The starting design is an 83-residue helical minibinder that lays its first two helices against the target, a retrotransposon Copia-like N-terminal domain-containing protein from Pentapetalae.

Target sequence: MAIVNLLPPSKGDHPGHLLVPIKLNRTNYPYWSKSMIHALTAKNKIGFINGSIEQPSEKDQPTEYTLWNQRNNMILSWLTHSVEPDLAKGVIHAKTAYQVWEDFKDQFS

Starting binder: SEAERRRRKQRRELRDLARFFDMLVAKFQRKVARGEADDEETQQQMEFLRDFIRADYREARAAGFDRIARRLLRQYRQVEALL

Computed backbone of the complex, before any changes:
């Protein structure tokens, strides 16, 4: 895993902001998903939704585990704020951004 | 081949986006015509759409999807005219 993927959040990586000015609804998944992929790629966060950045062992790598969880939770917050309210219910109980992304892909692609 | 499958998927995805963009451009054209597009959120959405279409146009051009590229260029110009 590249060290840049575990760096602290940069300026502008605020939870609660719209990452893109688009909310997912039942009609716009191709536009929404490609937009989100571009934005997450630009922030070096794409590995959290494609699974290439796996959660480290809390026991064996406690510092990496903490940093991973911080990034995962930030991405979950972006995903929650990027969907119409009726879709947000499925996001608020998920533990990983990867699972939320896969669920949306299965549901809408 | 794998390359041909990826190319057909790419073409289909760009075509589907271009169809969706026709509807979205029409929505923004109606908002502008009604004087309902001056708010910051709508302006940000139109600017994002314009830039997104430009990137998809470049992708379609690079892939040789000329018919799709012409459709995307028209849509780009339509959004630009609203801004």
């Amino acid at each position: 895993m590249a060290i840049v993927n575990l760096l602290p959040p940069s300026k502008g990586d605020h939870p609660g902001h719209l990452l893109v000015p688009i909310k997912l609804n039942r009609t716009n998944y191709p536009y929404w998903s490609k937009s989100m992929i571009h934005a997450l790629t630009a922030k070096n966060k794409i590995g959290f939704i494609n699974g290439s950045i796996e959660q480290p062992s809390e026991k064996d790598q406690p510092t990496e585990y903490t940093l991973w969880n911080q990034r995962n939770n930030m991405i979950l917050s972006w995903l929650t704020h990027s969907v119409e309210p009726d879709l947000a219910k499925g996001v608020i109980h998920a533990k990983t951004a990867y699972q939320v992304w896969e669920d949306f892909k299965d549901q809408f692609s | 081949s794998e390359a041909e499958r990826r190319r057909r998927k790419q073409r289909r995805e760009l075509r589907d986006l271009a169809r969706f963009f026709d509807m979205l451009v029409a929505k923004f054209q109606r908002k502008v015509a009604r004087g309902e597009a001056d708010d910051e959120e709508t302006q940000q959405q139109m600017e994002f759409l314009r830039d997104f279409i430009r990137a998809d146009y470049r992708e379609a051009r690079a892939a040789g999807f000329d018919r799709i590229a012409r459709r995307l260029l028209r849509q780009y110009r339509q959004v630009e005219a609203l801004l």

The structures and effects on binding are a prediction model's best guesses, presumably sensible but never measured.

The interface centres on the target's Tyr31, which is surrounded by binder Leu17, Phe20, Phe21 and Leu24 from helix 1 and Phe48, Leu49 and Phe52 from helix 2. Phe48 also reaches a target loop at Val20, Pro21 and Ile22, while binder Asp56 and Glu59 form salt bridges with target Lys34. Each design is made from, and compared with, the best one so far, called the parent.

## Design 1: positions 17 and 49

With lysine in place of Leu17 and phenylalanine in place of Leu49, predicted binding is much weaker. Both leucines rest against target Tyr31 in the parent, and Leu17 also meets target Pro30. The variant cannot be placed reliably. A charge beside the ring, or extra bulk against it, could be responsible.

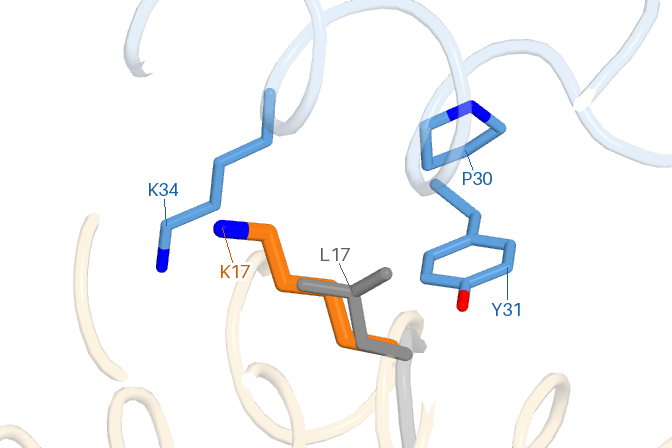
Lysine in place of Leu17, overlaid on the parent's pose near target Pro30, Tyr31 and Lys34, with the old side chain gray, the new one orange and target residues blue. Throughout, dashed lines are the polar contacts of just the one model drawn; some don't hold up in repeat predictions, and the text doesn't count them.

## Design 2: positions 21 and 52

Tryptophan in place of Phe21, with isoleucine in place of Phe52, underperforms badly in silico. Both phenylalanines touch target Tyr31, and Phe52 extends along the target helix to Lys34 and Ser35. No dependable complex emerges, perhaps because tryptophan needs more room or branched isoleucine cannot cover what a flat ring does.

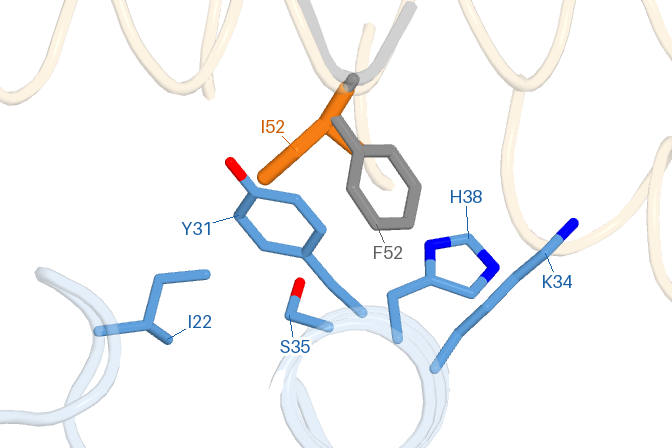
Isoleucine in place of Phe52, beside target Tyr31, Lys34 and Ser35.

## Design 3: positions 44 and 48

Lysine in place of Gln44 and valine in place of Phe48 make the design far less likely to bind, by the model. Gln44 only grazes target Pro21, whereas Phe48 spans the target's loop and helix. Losing that span is a tempting explanation, but the variant's position is uncertain and the new charge could matter too.

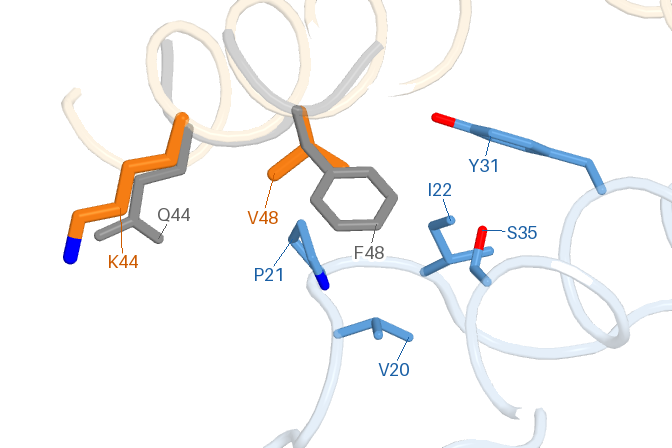
Valine in place of Phe48 and lysine in place of Gln44, with target Val20, Pro21 and Tyr31.

## Design 4: positions 49 and 56

For histidine in place of Leu49 and tyrosine in place of Asp56, the predicted effect is strongly negative. The first puts a polar ring where leucine meets target Tyr31, and the second removes a charge paired with target Lys34. Either might explain why the model finds no convincing fit.

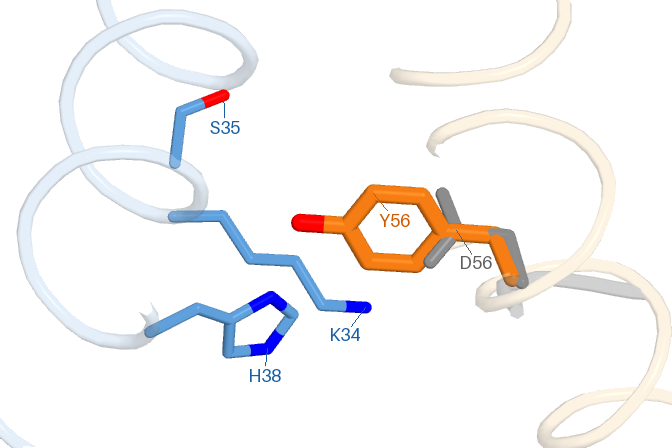
Tyrosine in place of Asp56, near target Lys34, Ser35 and His38.

## Design 5: positions 48 and 49

This design has leucine in place of Phe48 and phenylalanine in place of Leu49, and its predicted binding is far weaker. Two neighbours that contact target Tyr31 simply trade side chains, yet the binding mode becomes unclear. With composition unchanged, the placement of hydrophobic bulk seems to be what counts.

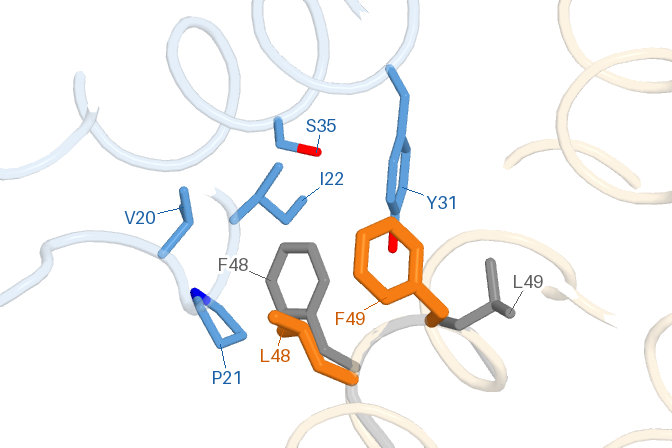
Leucine in place of Phe48 and phenylalanine in place of Leu49, facing target Pro21, Ile22 and Tyr31.

## Design 6: positions 45 and 48

Arginine in place of Gln45 and tryptophan in place of Phe48 have a large negative predicted effect. Gln45 lightly brushes target Pro21, and Phe48 already sits between the target's loop and helix. Two larger side chains may crowd this region, though there is no trustworthy pose to confirm it.

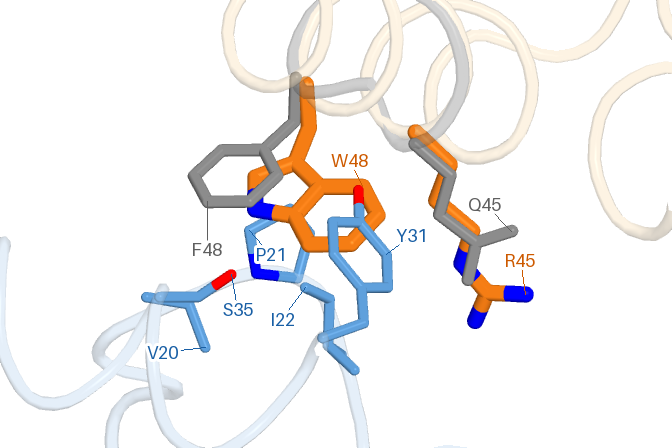
Tryptophan in place of Phe48 and arginine in place of Gln45, with target Val20, Pro21 and Tyr31.

## Design 7: positions 48 and 52

With methionine in place of Phe48 and tyrosine in place of Phe52, the design greatly underperforms in silico. Both parent rings lie against target Tyr31 and Ser35, and the variant has no well-defined placement. The substitutions look mild, but methionine is more flexible, and a tyrosine hydroxyl can be costly to bury without a partner.

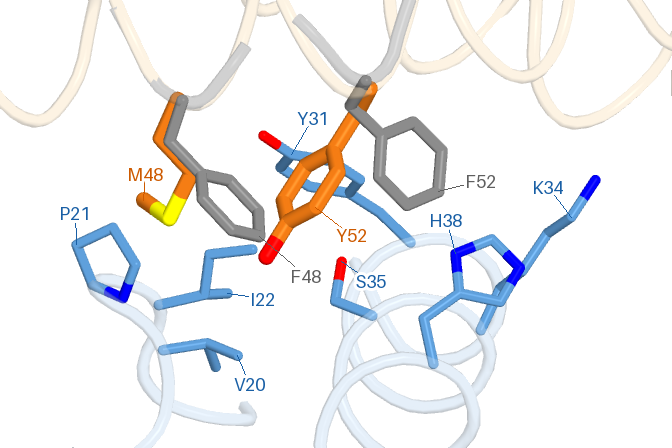
Methionine in place of Phe48 and tyrosine in place of Phe52, near target Pro21, Tyr31, Lys34 and Ser35.

## Design 8: positions 17 and 49

Alanine in place of Leu17 and aspartate in place of Leu49 leave the binder much less likely to bind, by the model. Alanine offers less surface to target Pro30 and Tyr31, while aspartate brings a charge into a hydrophobic contact with Tyr31. Both are plausible costs, but the new contacts cannot be read with confidence.

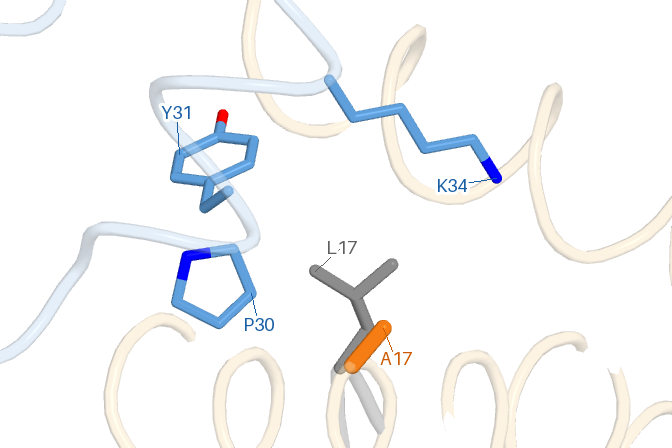
Alanine in place of Leu17, beside target Pro30, Tyr31 and Lys34.

## Design 9: positions 20 and 52

Given leucine in place of Phe20 and glutamate in place of Phe52, predicted binding is much weaker. Phe20 contacts target Asn28 and Tyr31 in the parent. Glutamate at 52 could in principle pair with target Lys34, but no credible arrangement appears, suggesting that any such attraction fails to make up for the lost rings.

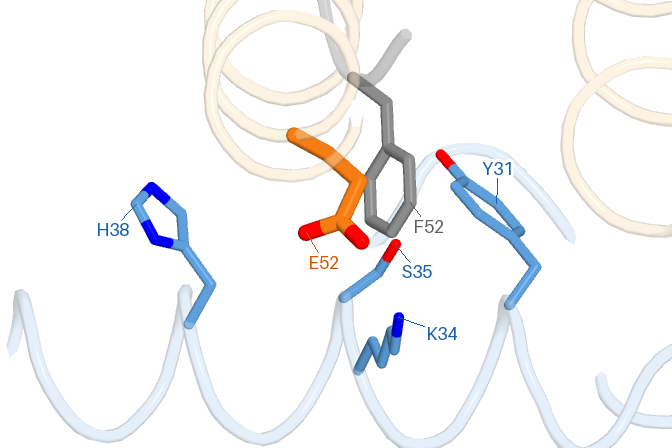
Glutamate in place of Phe52, with target Tyr31, Lys34, Ser35 and His38.

## Design 10: positions 45 and 49

Asparagine in place of Gln45 comes with phenylalanine in place of Leu49, and the predicted effect is sharply negative. The parent's faint contact with target Pro21 and its leucine against Tyr31 give way to an unresolved interface. Every design with Phe49 has fared poorly, which hints at crowding, although that substitution is never tested alone.

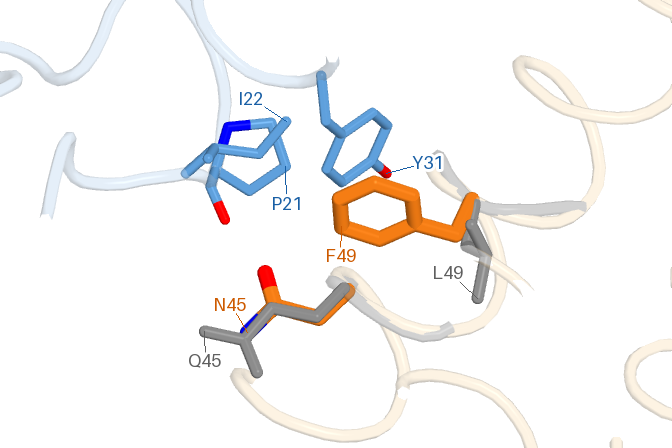
Phenylalanine in place of Leu49 and asparagine in place of Gln45, near target Pro21, Ile22 and Tyr31.

## Design 11: positions 44 and 49

Tyrosine in place of Gln44, with asparagine in place of Leu49, underperforms the parent in silico. Tyr44 makes a hydrogen bond to the backbone of target Leu19, and Asn49 replaces leucine's hydrophobic contact with a hydrogen bond to target Tyr31.

The binder also shifts. Its Leu17 trades target Pro30 for Lys34 and its Phe48 gains target His38 and Ala39, but its Phe20 and Leu24 leave target Asn28 and Tyr31, respectively. Hydrogen bonds must compete with water, and these apparently do not repay the lost packing.

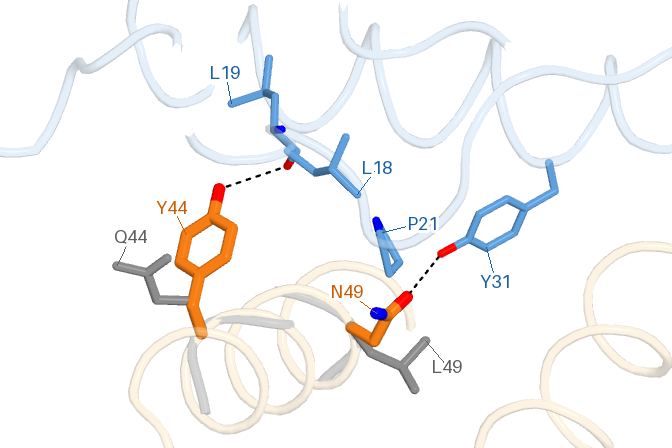
Tyrosine in place of Gln44 and asparagine in place of Leu49, with target Leu19, Pro21 and Tyr31.

## Design 12: positions 12 and 68

With glutamate in place of Arg12 and leucine in place of Ile68, the design is far less likely to bind, by the model. Neither Arg12 in helix 1 nor Ile68 in helix 3 consistently touches the target, yet the variant has no reliable pose. The contacts do not explain this.

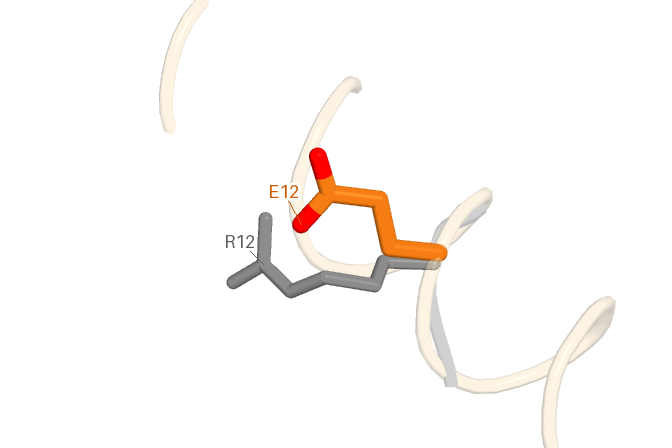
Glutamate in place of Arg12, with no target residue close enough to draw.

## Design 13: positions 48 and 54

With alanine in place of Phe48 and leucine in place of Arg54, predicted binding is much stronger. Ala48 keeps the contacts with target Val20 and Pro21 but gives up Ile22, Tyr31 and Ser35. Position 54, also in helix 2, has no lasting target contact before or after.

The binder settles differently, engaging more of the loop. Its Leu24 now meets target Pro21 and Ile22, and its Glu41 meets target Leu18. In exchange, binder Leu17, Phe20 and Phe21 lose target Pro30, Asn28 and Tyr31, respectively.

Perhaps a methyl group lets helix 2 approach the loop in a way that phenylalanine, valine, leucine, methionine and tryptophan do not. However, every replacement at 48 comes with a second substitution, and Leu54 may contribute indirectly. Both substitutions are carried forward in the new parent.

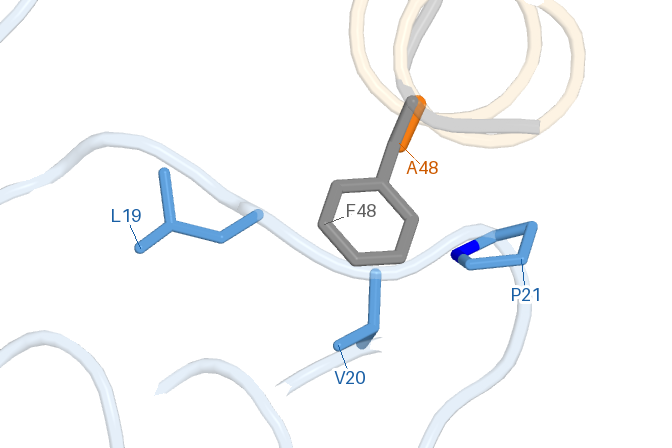
Alanine in place of Phe48, beside target Leu19, Val20 and Pro21.

## Design 14: positions 41 and 52

Leucine in place of Glu41 and tyrosine in place of Phe52 have a strongly negative predicted effect. In the new parent, Glu41 lies against target Leu18 and forms a salt bridge with Lys23, while Phe52 covers target Lys34 and Ser35. Leucine cannot keep the charge pair, and the added hydroxyl may fit poorly. Either could account for the uncertain placement.

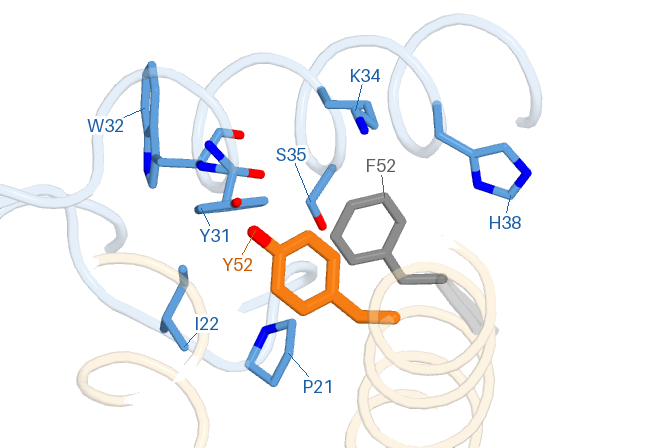
Tyrosine in place of Phe52, near target Tyr31, Lys34, Ser35 and His38.

## Design 15: positions 41 and 45

Isoleucine in place of Glu41, with valine in place of Gln45, underperforms by a wide margin in silico. Both parent residues touch target Leu18, with Gln45 also on target Pro21, and no clear interface survives their replacement. Beta-branched side chains have less reach and suit helices less well, which may compound the loss of the bridge to target Lys23.

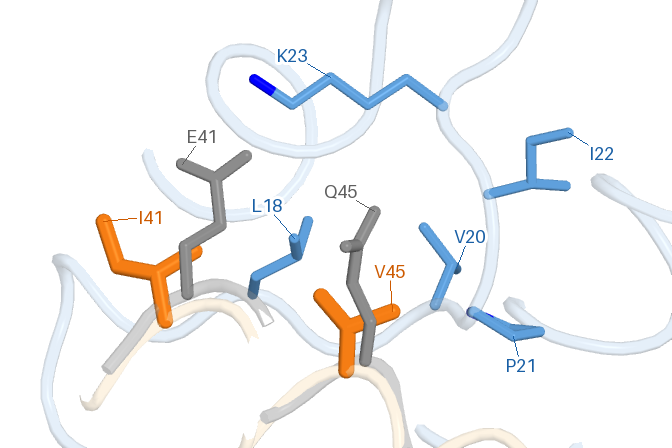
Valine in place of Gln45 and isoleucine in place of Glu41, with target Leu18, Pro21 and Lys23.

## Design 16: positions 2 and 72

Proline in place of Glu2 and arginine in place of Leu72 have a positive predicted effect. Neither position holds a target contact in either design, though binder Phe52 gains one with target His38. Proline is often tolerated at the start of a helix, and arginine might alter how helix 3 sits, but the cause is unclear. This design becomes the parent, keeping both substitutions.

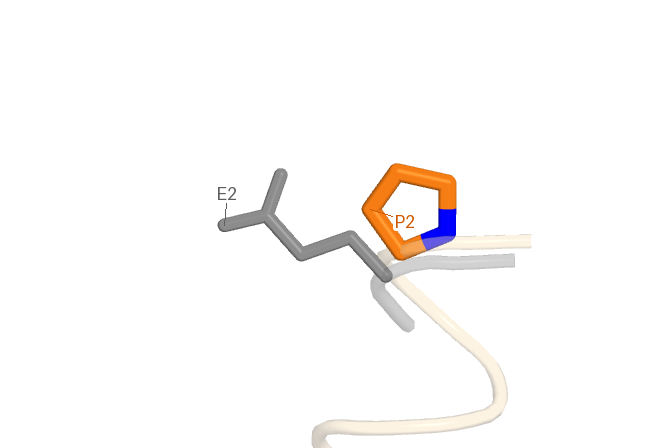
Proline in place of Glu2, with no target residue near enough to show.

## Design 17: positions 17 and 24

Glutamate in place of Leu17 and alanine in place of Leu24 make predicted binding far weaker. In the parent, Leu17 leans on target Tyr31 and Lys34, and Leu24 on target Pro21 and Ile22. The model cannot settle on a complex, plausibly because helix 1 loses hydrophobic surface facing both the target's helix and its loop.

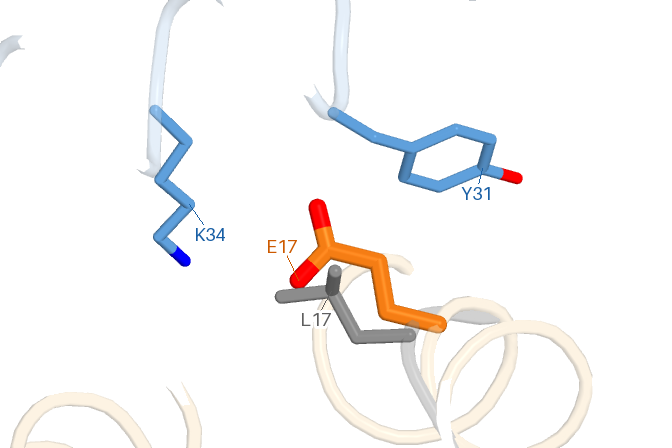
Glutamate in place of Leu17, beside target Tyr31 and Lys34.

## Design 18: positions 25 and 66

With isoleucine in place of Val25 and threonine in place of Asp66, predicted binding is about the same. These sites, in helices 1 and 3, make no persistent target contact with old or new side chains, which fits a neutral result. The parent is retained.

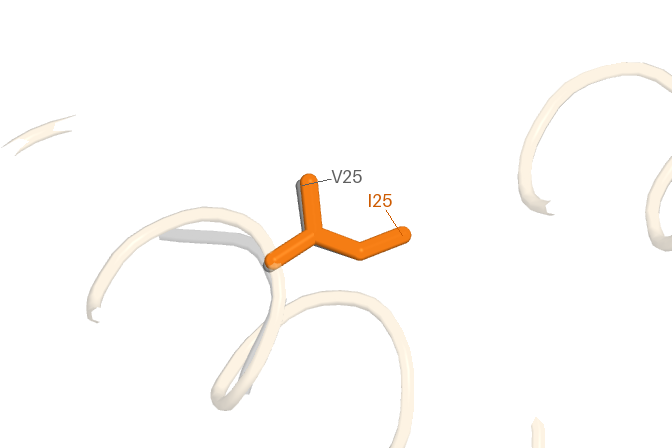
Isoleucine in place of Val25, with no target residue in drawing range.

## Design 19: positions 9 and 25

Glutamate in place of Lys9, together with isoleucine in place of Val25, roughly matches the parent in silico. Both helix 1 positions stay out of regular contact with the target, and even the charge reversal appears tolerated. Neither substitution is kept.

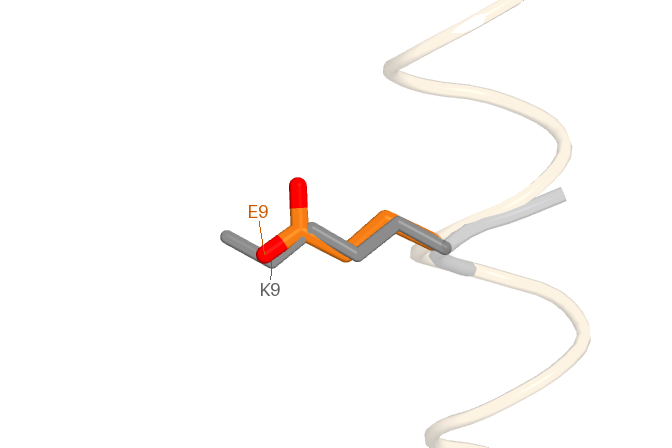
Glutamate in place of Lys9, with no target residue close enough to appear.

## What the predictions favor

The best overall is design 16, which carries Pro2, Ala48, Leu54 and Arg72. It far outperforms the starting design in silico, and its interface is confidently predicted.

Final binder: SPAERRRRKQRRELRDLARFFDMLVAKFQRKVARGEADDEETQQQMEALRDFILADYREARAAGFDRIARRRLRQYRQVEALL

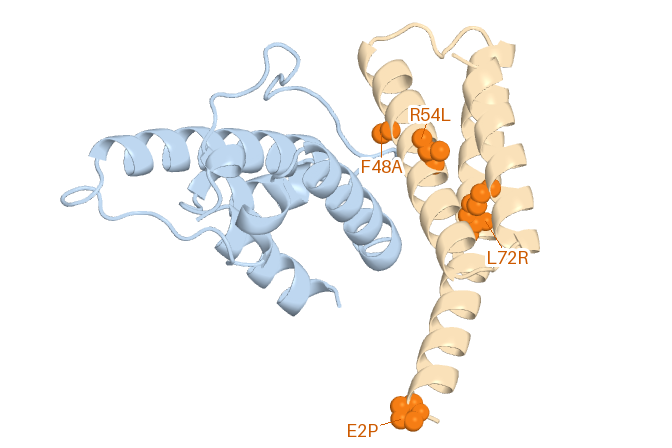
The final complex, with the target pale blue, the binder pale orange and side chains that differ from the start as orange spheres.

The predictions favor a binder that engages both the target's loop, from His17 to Lys23, and its helix, from Tyr31 to His38. Binder helix 1 supplies sizeable hydrophobic side chains: Leu17 for target Tyr31 and Lys34, Phe20 for target Ile22 and Tyr31, and Leu24 for target Pro21 and Ile22.

Helix 2 meets the loop first with long polar residues. Glu41 pairs with target Lys23, Gln44 hydrogen bonds to target His17 and the Leu18 backbone, and Gln45 lies over target Leu18 and Pro21. Next come a small residue, Ala48, against target Val20 and Pro21, and an aliphatic one, Leu49, on that same proline. Along the target helix, binder Phe52 covers Lys34, Ser35 and His38, binder Ala55 also meets His38, and the binder's acidic Asp56 and Glu59 pair with Lys34.

Since all substitutions come in pairs, rules for single positions remain inferences. The predictions argue against charge at binder position 17, bulk at 48, polar or aromatic residues at 49, hydrophobic replacements for Glu41, and exchanging Phe52, even for tyrosine. They favor a small side chain facing the target loop, surrounded by hydrophobic packing, with acidic residues at either end to meet the target's lysines.